# Tuning an antibody Fv against a Pseudomonas DUF3077 domain-containing protein

The target is a DUF3077 domain-containing protein from Pseudomonas: MVASENISEMTMKKLVPDPPVTDLTYQAAKSQATQVMDILSNTILQYLDAEAPDLRSTLLENMSTQTALLHALLAHIKAQEAQA

The starting Fv, with heavy (HC) and light (LC) chains each numbered sequentially: VH: EVQLQESGPSLVKPSQTLSLTCSVTGDVSKVRILSWIRKFPGNKLEYMGYIYFGDFTRYHPSLKSRISITRDTSKNQHYLQLSSVTTEDTATYYCANLSLSYWGEGTLVTVSA VL: DIVLTQSPATLSVTPGDSVSLSCRASQSVQMYLHWYQQKSHESPRLLIKYVDYRASGIPSRFSGSGSGTDFTLSINSVETEDFGMYFCQQAYLFPWTFGGGTKLEIK

Predicted complex (target, then binder):
């Protein structure tokens, strides 16, 4: 349990850029959204292939974090397009 | 327990199509997503691509114009085709599951005139 | 493409020595870093997945550590069966890539 949470915390910190999503430029947000989509796809496939319960749980947590980040990036992009 | 085995010609001439088969036996549920990997002379490994349910594929960008990965689920076989080969395609070819925890034995394919 | 740089290219050791193999990524791959062993005339064998998860059947003398861009495979008390090639691999961003390998050989 503690090891899984520790790994998830490190992964989450490494995915989130130093500046908040709202500080990203339009092009930076689009680039990061593309990367997060790729990472999410890879994580889903790895989850479907995984057998160990603790690994499956960690991958589900990663997917949840990646989905939340993607949602925030897409909302930021939408807001920037509305101001154009 | 699951077994993967590559088969196909060991010698292919330049400009021809390299065609390999991966046969999966035993607990085939362990290989729902099948990968192809190759190892060049000099120990360089390249992840070529994969195929998953619905026959969706993803290919290494450098191979995208020449590669085809397909499957026949009724035979538990997967196929690799690589067209327009050159001597630079000489490598040992492996099939594996997605997480690369189950590997075939590998098959050396030499591309030579 | 994410480049993985392994060092050293060759490690010459005596059985019983403890060693560390380095893998450095050109950008963060977070926890999506795996290690493989390949002995002469064999297929690659998964050792460590997700930085520090030992694969089934792998002896406890193998361990992994690191995060982001800097990763280490450690072998505590090398045994004669451990000599061969070691590769790191990232599964973070496609195309997934391998390091160039470290050859572990007998001194």
């Amino acid at each position: 349990m503690v090891a899984s949470e520790n790994i998830s915390e490190m992964t989450m910190k490494k995915l989130v850029p130093d500046p908040p999503v709202t500080d990203l430029t339009y092009q930076a947000a689009k680039s990061q959204a593309t990367q997060v989509m790729d990472i999410l796809s890879n994580t889903i496939l790895q989850y479907l292939d995984a057998e160990a319960p603790d690994l499956r749980s960690t991958l589900l947590e990663n997917m949840s974090t990646q989905t939340a980040l993607l949602h925030a990036l897409l909302a930021h992009i939408k807001a920037q397009e509305a101001q154009a | 327990e699951v077994q993967l085995q590559e088969s196909g010609p060991s010698l292919v001439k330049p400009s021809q199509t390299l065609s390999l088969t991966c046969s999966v036996t035993g607990d085939v549920s362990k290989v729902r997503i099948l990968s192809w990997i190759r190892k060049f002379p000099g120990n360089k490994l390249e992840y070529m691509g994969y195929i998953y349910f619905g026959d969706f594929t993803r290919y290494h960008p450098s191979l995208k114009s020449r590669i085809s990965i397909t499957r026949d689920t009724s035979k538990n076989q997967h196929y690799l085709q690589l067209s327009s080969v050159t001597t630079e395609d000489t490598a040992t070819y492996y099939c594996a599951n997605l997480s690369l925890s189950y590997w075939g034995e590998g098959t050396l394919v030499t591309v030579s005139a | 493409d994410i480049v993985l740089t392994q060092s050293p290219a060759t490690l010459s050791v005596t059985p019983g020595d403890s060693v560390s193999l380095s893998c450095r990524a050109s950008q963060s791959v977070q926890m999506y870093l795996h290690w493989y062993q390949q002995k002469s005339h064999e297929s690659p064998r998964l050792l460590i997945k997700y930085v520090d998860y030992r694969a089934s059947g792998i002896p406890s003398r193998f361990s992994g550590s690191g995060s982001g861009t800097d990763f280490t495979l450690s072998i505590n008390s090398v045994e004669t069966e451990d000599f061969g090639m070691y590769f790191c691999q990232q599964a973070y961003l496609f195309p997934w890539t391998f390091g160039g390998g470290t050859k572990l050989e007998i001194k």

All structures and binding effects here are model predictions, so experiments might show something different.

## The HC loops around target L45 to E51

Round 1 is HC R32->K, and per the model, binding moves upward relative to the starting design. Both side chains only graze target L48 from CDR-H1, and both are positive, so the contacts don't explain the gain. This variant becomes the baseline, the best design so far, on which further mutations are made.

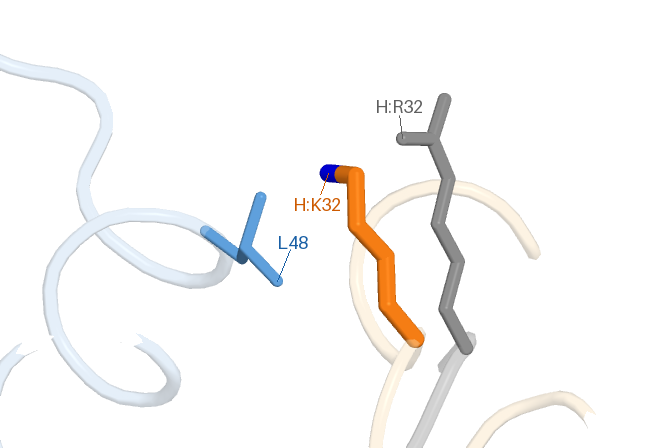
HC R32->K beside target L48, with the old side chain gray, the new one orange and target residues blue. In every panel, a dashed line is a polar contact in that particular model; a bond that most other predictions lack is treated as absent in the text.

Round 2 is HC I33->F, and the computed verdict is essentially unchanged binding. The larger ring keeps the contact with target L45 and reaches L48. HC Y102 gains a hydrogen bond to target E51, while HC L98 loses its packing against target Q46. These changes may cancel, and the baseline keeps isoleucine.

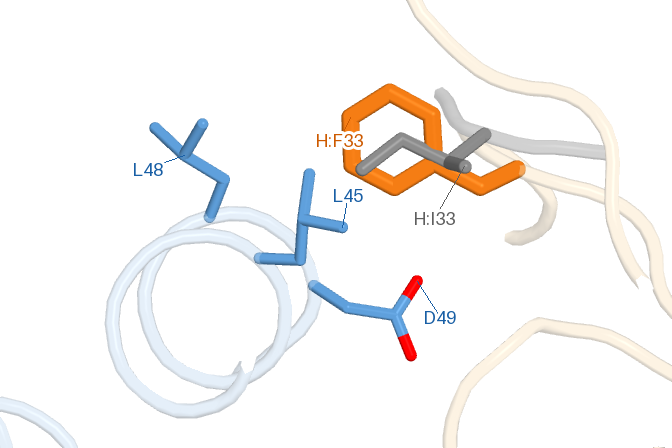
HC I33->F with target L45, L48 and D49.

Round 3 pairs HC S99->R with LC R54->K, which seems to hurt predicted binding badly. In CDR-H3, serine hydrogen-bonds to target D49 through both backbone and side chain. Arginine trades those bonds for packing and a salt bridge, while packing against target Q46, E51 and L55 is lost elsewhere. LC position 54 makes no lasting contact either way, so the likelier cause is arginine's bulk, despite its complementary charge. Neither mutation is kept.

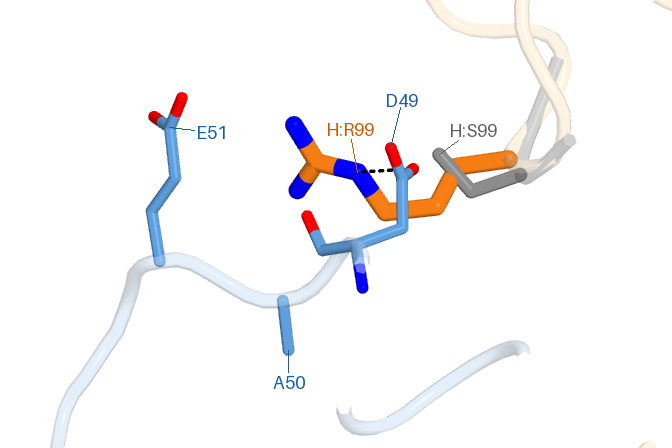
HC S99->R with target D49, A50 and E51.

## Both chains along target Q35 to D49

Round 4 combines HC R58->L and LC L93->F. In silico, affinity falls far below the baseline. HC R58 forms a salt bridge with target D38, which leucine cannot replace, and LC L93 fits against target Q35, D38 and I39, where a ring might crowd. The variant has no reliable modelled pose, so both explanations are guesses, and the pair is dropped.

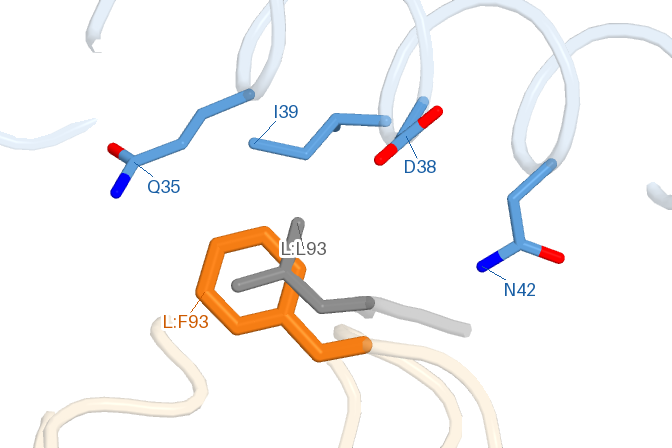
LC L93->F with target Q35, D38, I39 and N42.

Round 5 makes LC M31->D and LC Y32->I, and modelled binding moves sharply downward. In CDR-L1, M31 only brushes target L59 and N62, whereas LC Y32 lies against target I39 and Q46 and hydrogen-bonds to T43 and Q66. Isoleucine has no hydroxyl for those bonds, making it the main suspect, though the model cannot place this variant with confidence. The baseline stands.

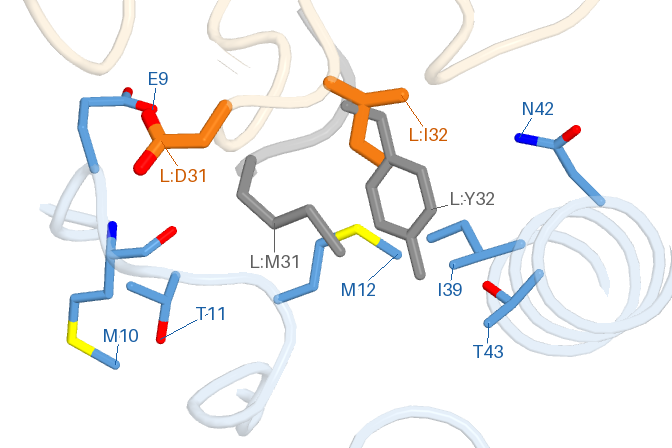
LC M31->D and LC Y32->I with target residues including M12, I39, N42 and T43.

Round 6 tries HC Y50->G with LC Y50->F, and the predicted verdict is reduced binding. Glycine removes the CDR-H2 ring that covers target L45, and HC I33 loses hold of that leucine too. In CDR-L2, phenylalanine still rests on target L55 and L59, but merely touches Q46 where tyrosine hydrogen-bonds to it. Either loss could matter, and both tyrosines stay.

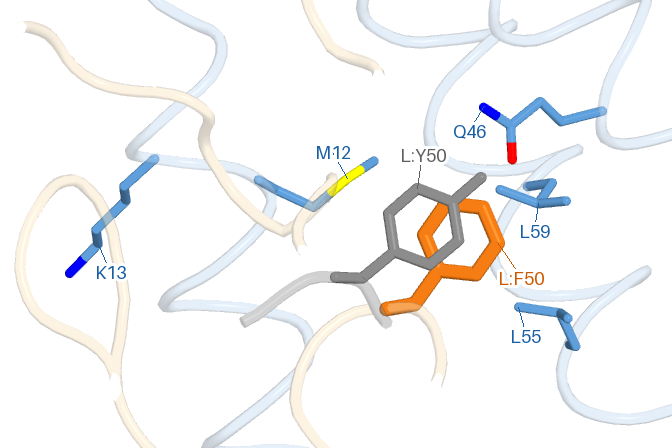
LC Y50->F with target residues including Q46, L55 and L59.

Round 7, HC L98->E plus LC Y32->E, appears to hurt greatly in the prediction. HC L98 normally sits against target L45, Q46 and D49, so glutamate would put a negative charge beside a hydrophobic residue and another acid. The LC Y32 ring and hydroxyl disappear as well. No trustworthy pose emerges to separate these effects, and both mutations are discarded.

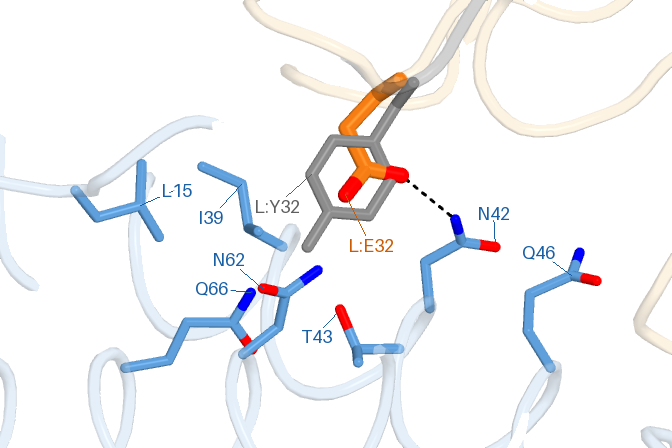
LC Y32->E with target residues including I39, T43, Q46 and Q66.

Round 8 is HC L98->S alone, and computed affinity declines steeply. There is again no dependable pose, but this time one position is responsible. Serine is uncharged, which suggests that simply losing hydrophobic bulk against target L45, Q46 and D49 is costly. Leucine stays.

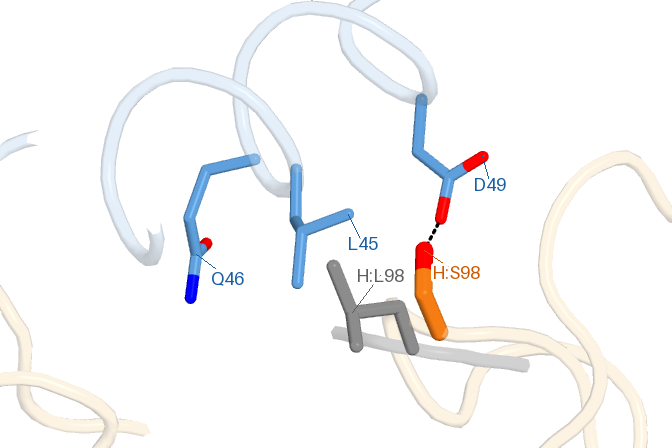
HC L98->S with target L45, Q46 and D49.

## CDR-L2 and the interface rim

Round 9 brings HC K32->I and LC D52->M, and per the model, binding drops far below the baseline. The original residues only skim target L48 and I7, respectively, and the variant's placement is uncertain, so contacts offer no explanation. Both mutations replace a charge with a hydrophobic group, and neither is carried forward.

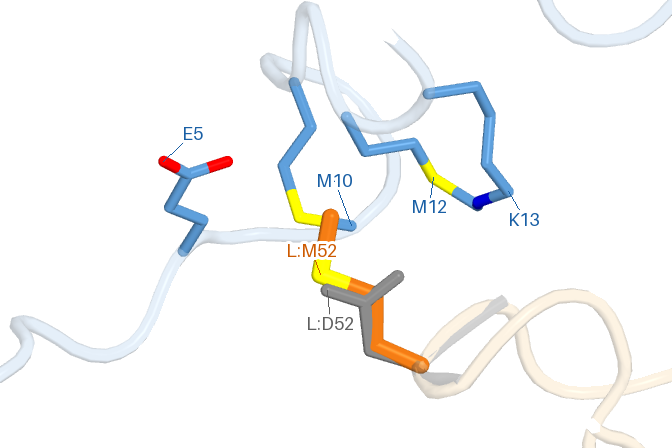
LC D52->M laid onto the baseline pose, with target E5, M10, M12 and K13.

Round 10 tests LC D52->Y, and the model's verdict is weaker binding. Tyrosine finds no stable partner. Nearby, LC K49 loses target L55, and LC Y53 loses both its packing and its hydrogen bond with target D54. The aspartate may help position the loop while touching little itself, and it is retained.

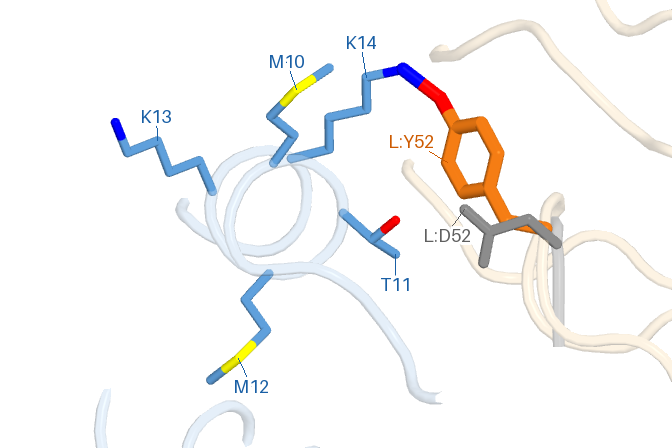
LC D52->Y with target M10 through K14.

Round 11 couples HC Y52->K with LC D52->P, a change that seems to hurt in the model. Lysine gives up tyrosine's packing on target L45 for a glancing contact with S41, and proline makes no steady contact. The pose shifts: the HC gains packing on target D38 and N42, but HC Y50 leaves target L45 and HC K30 loses its salt bridge to target E51. Either mutation could drive this, and both are dropped.

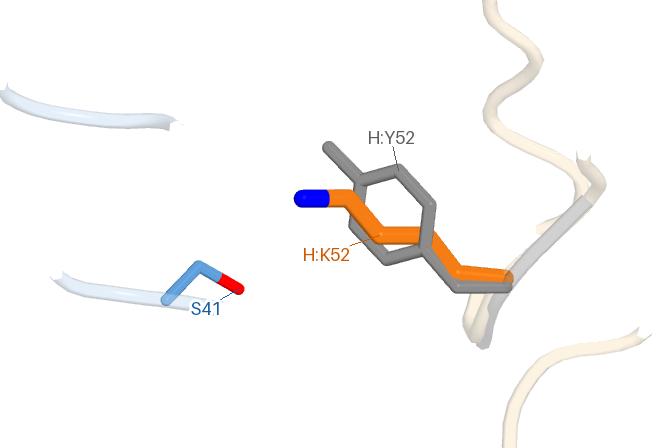
HC Y52->K near target S41, with the old binder laid onto the new pose.

Round 12 is LC Y32->V with LC Y53->W, and in silico affinity declines. Valine keeps none of the contacts of LC Y32, while tryptophan exchanges target D54 for M10 and L55. As the pose shifts, LC A91 loses its backbone hydrogen bond to target Q46, and LC K49 leaves target L55. The baseline holds. All three replacements of LC Y32 accompany a predicted loss, although none is tested alone.

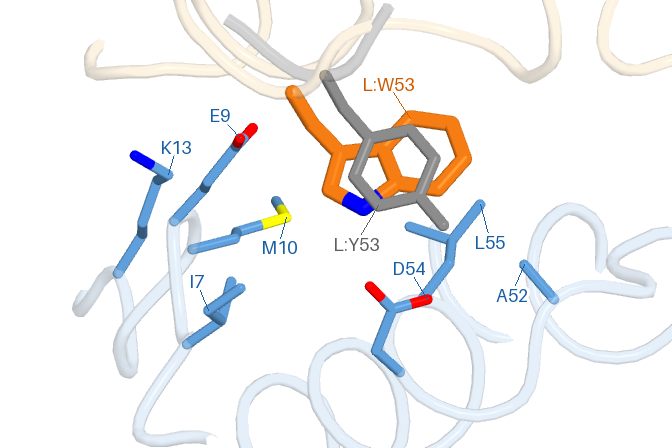
LC Y53->W with target residues including M10, D54 and L55.

## CDR-L3 and the neighboring HC loops

Round 13 introduces HC L98->F and LC A91->S, and predicted binding moves upward. Phenylalanine meets the same target L45, Q46 and D49 with a larger hydrophobic surface, consistent with serine's poor showing there. LC S91 keeps the backbone hydrogen bond to target Q46 and adds one through its hydroxyl. Either or both could help, and the pair enters the baseline.

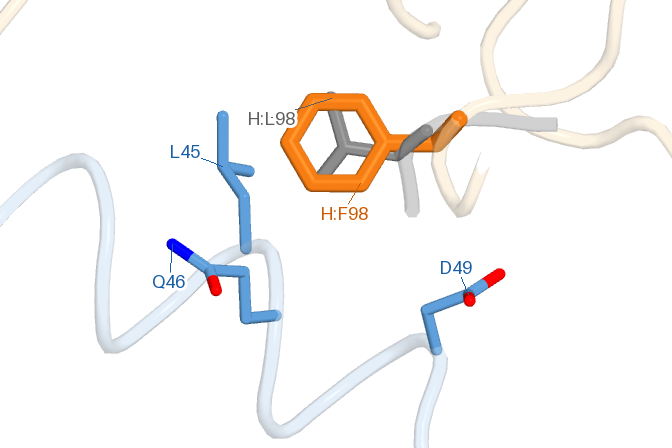
HC L98->F with target L45, Q46 and D49.

Round 14 makes LC Y92->L and LC L93->V, for a computed verdict of roughly unchanged binding. LC L92 preserves the packing on target I39 and the backbone hydrogen bond to N42, which needs no particular side chain. The shorter valine keeps target I39 but lets go of Q35 and D38, and the pose shifts. This stretch seems to tolerate smaller hydrophobic residues, but the baseline stays as it is.

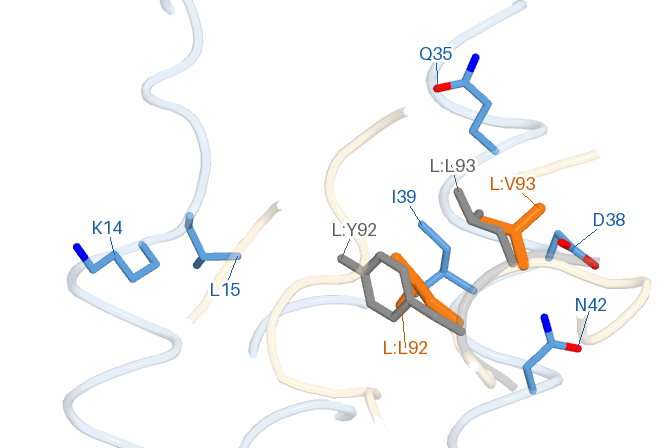
LC Y92->L and LC L93->V with target residues including Q35, D38, I39 and N42.

Round 15, HC Y50->W with HC Y52->K, seems to do little to modelled binding. Both new residues contact target L45, lysine presumably through its aliphatic stem, though the HC Y52 contact with target L48 goes. Lysine is therefore tolerable in this setting, hinting that the loss in round 11 depends on the proline or the different surrounding residues. Neither mutation is adopted.

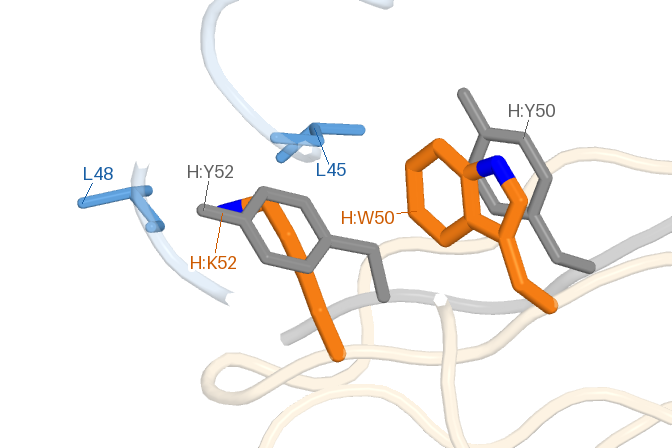
HC Y50->W and HC Y52->K with target L45 and L48.

Round 16 combines LC F94->Y and LC W96->K, and in silico affinity is on par with the baseline. Tyrosine retains the backbone hydrogen bond to target D38. Lysine loses tryptophan's packing on target N42, and HC R58 loses its hydrogen bond there, with little apparent net cost. The pair is set aside.

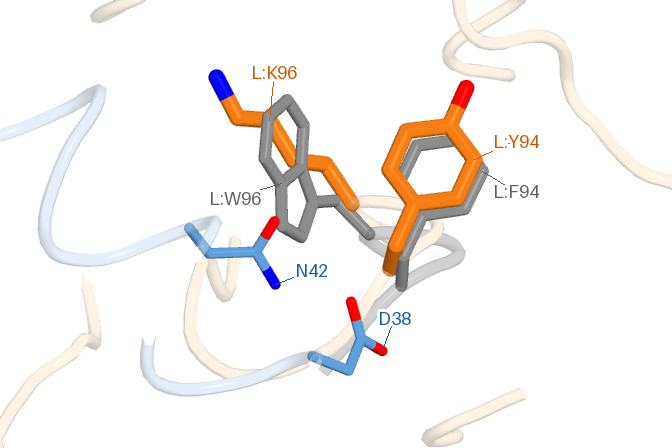
LC F94->Y and LC W96->K with target D38 and N42.

Round 17 pairs HC G54->E with LC W96->F, and per the model, binding moves strongly upward. Phenylalanine rests against target N42 as tryptophan does, and HC position 54 has no persistent target contact before or after. The contacts don't explain such a large gain. A better-fitting ring or a less flexible CDR-H2 is conceivable, but neither mutation is isolated. Both are kept.

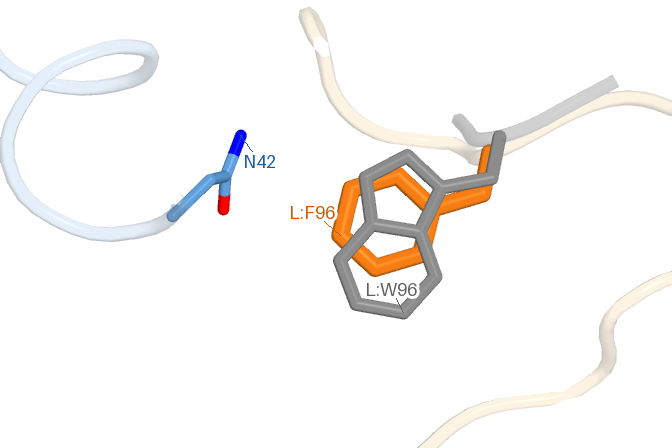
LC W96->F with target N42.

## The whole interface

The best design is the round 17 variant, predicted to bind far better than the start. It carries HC R32->K, HC G54->E, HC L98->F, LC A91->S and LC W96->F.

Its sequence: VH: EVQLQESGPSLVKPSQTLSLTCSVTGDVSKVKILSWIRKFPGNKLEYMGYIYFEDFTRYHPSLKSRISITRDTSKNQHYLQLSSVTTEDTATYYCANFSLSYWGEGTLVTVSA VL: DIVLTQSPATLSVTPGDSVSLSCRASQSVQMYLHWYQQKSHESPRLLIKYVDYRASGIPSRFSGSGSGTDFTLSINSVETEDFGMYFCQQSYLFPFTFGGGTKLEIK

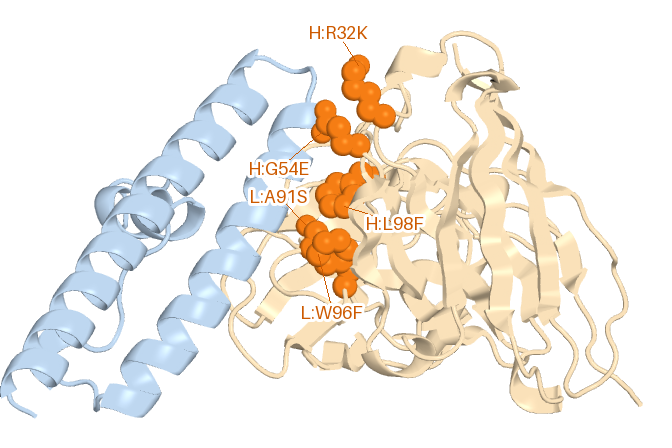
The final complex, with the target pale blue, the binder pale orange and side chains that differ from the start as orange spheres.

The predictions favor hydrophobic cover over target L45, supplied by HC I33, Y50, Y52 and F98, with the clearest evidence for a large nonpolar residue at HC 98. Around that patch they favor well-placed hydroxyls: HC S99 for target D49, LC Y50 and S91 for target Q46, and LC Y32 for target T43, N62 and Q66.

At the edges, the best model has salt bridges from HC K30 to target E51, HC R58 to target D38, and LC D52 to target K13. Lysine is preferred over arginine at HC 32, and HC E54 with LC F96 is favored as a pair. LC 92 and 94 bond through their backbones and appear more forgiving.

The predictions argue against a small or acidic residue at HC 98 and against replacing LC D52. On evidence from paired mutations only, they also discourage removing LC Y32 or HC R58, stripping the ring from HC 50, and putting arginine at HC 99, even when it offers a salt bridge.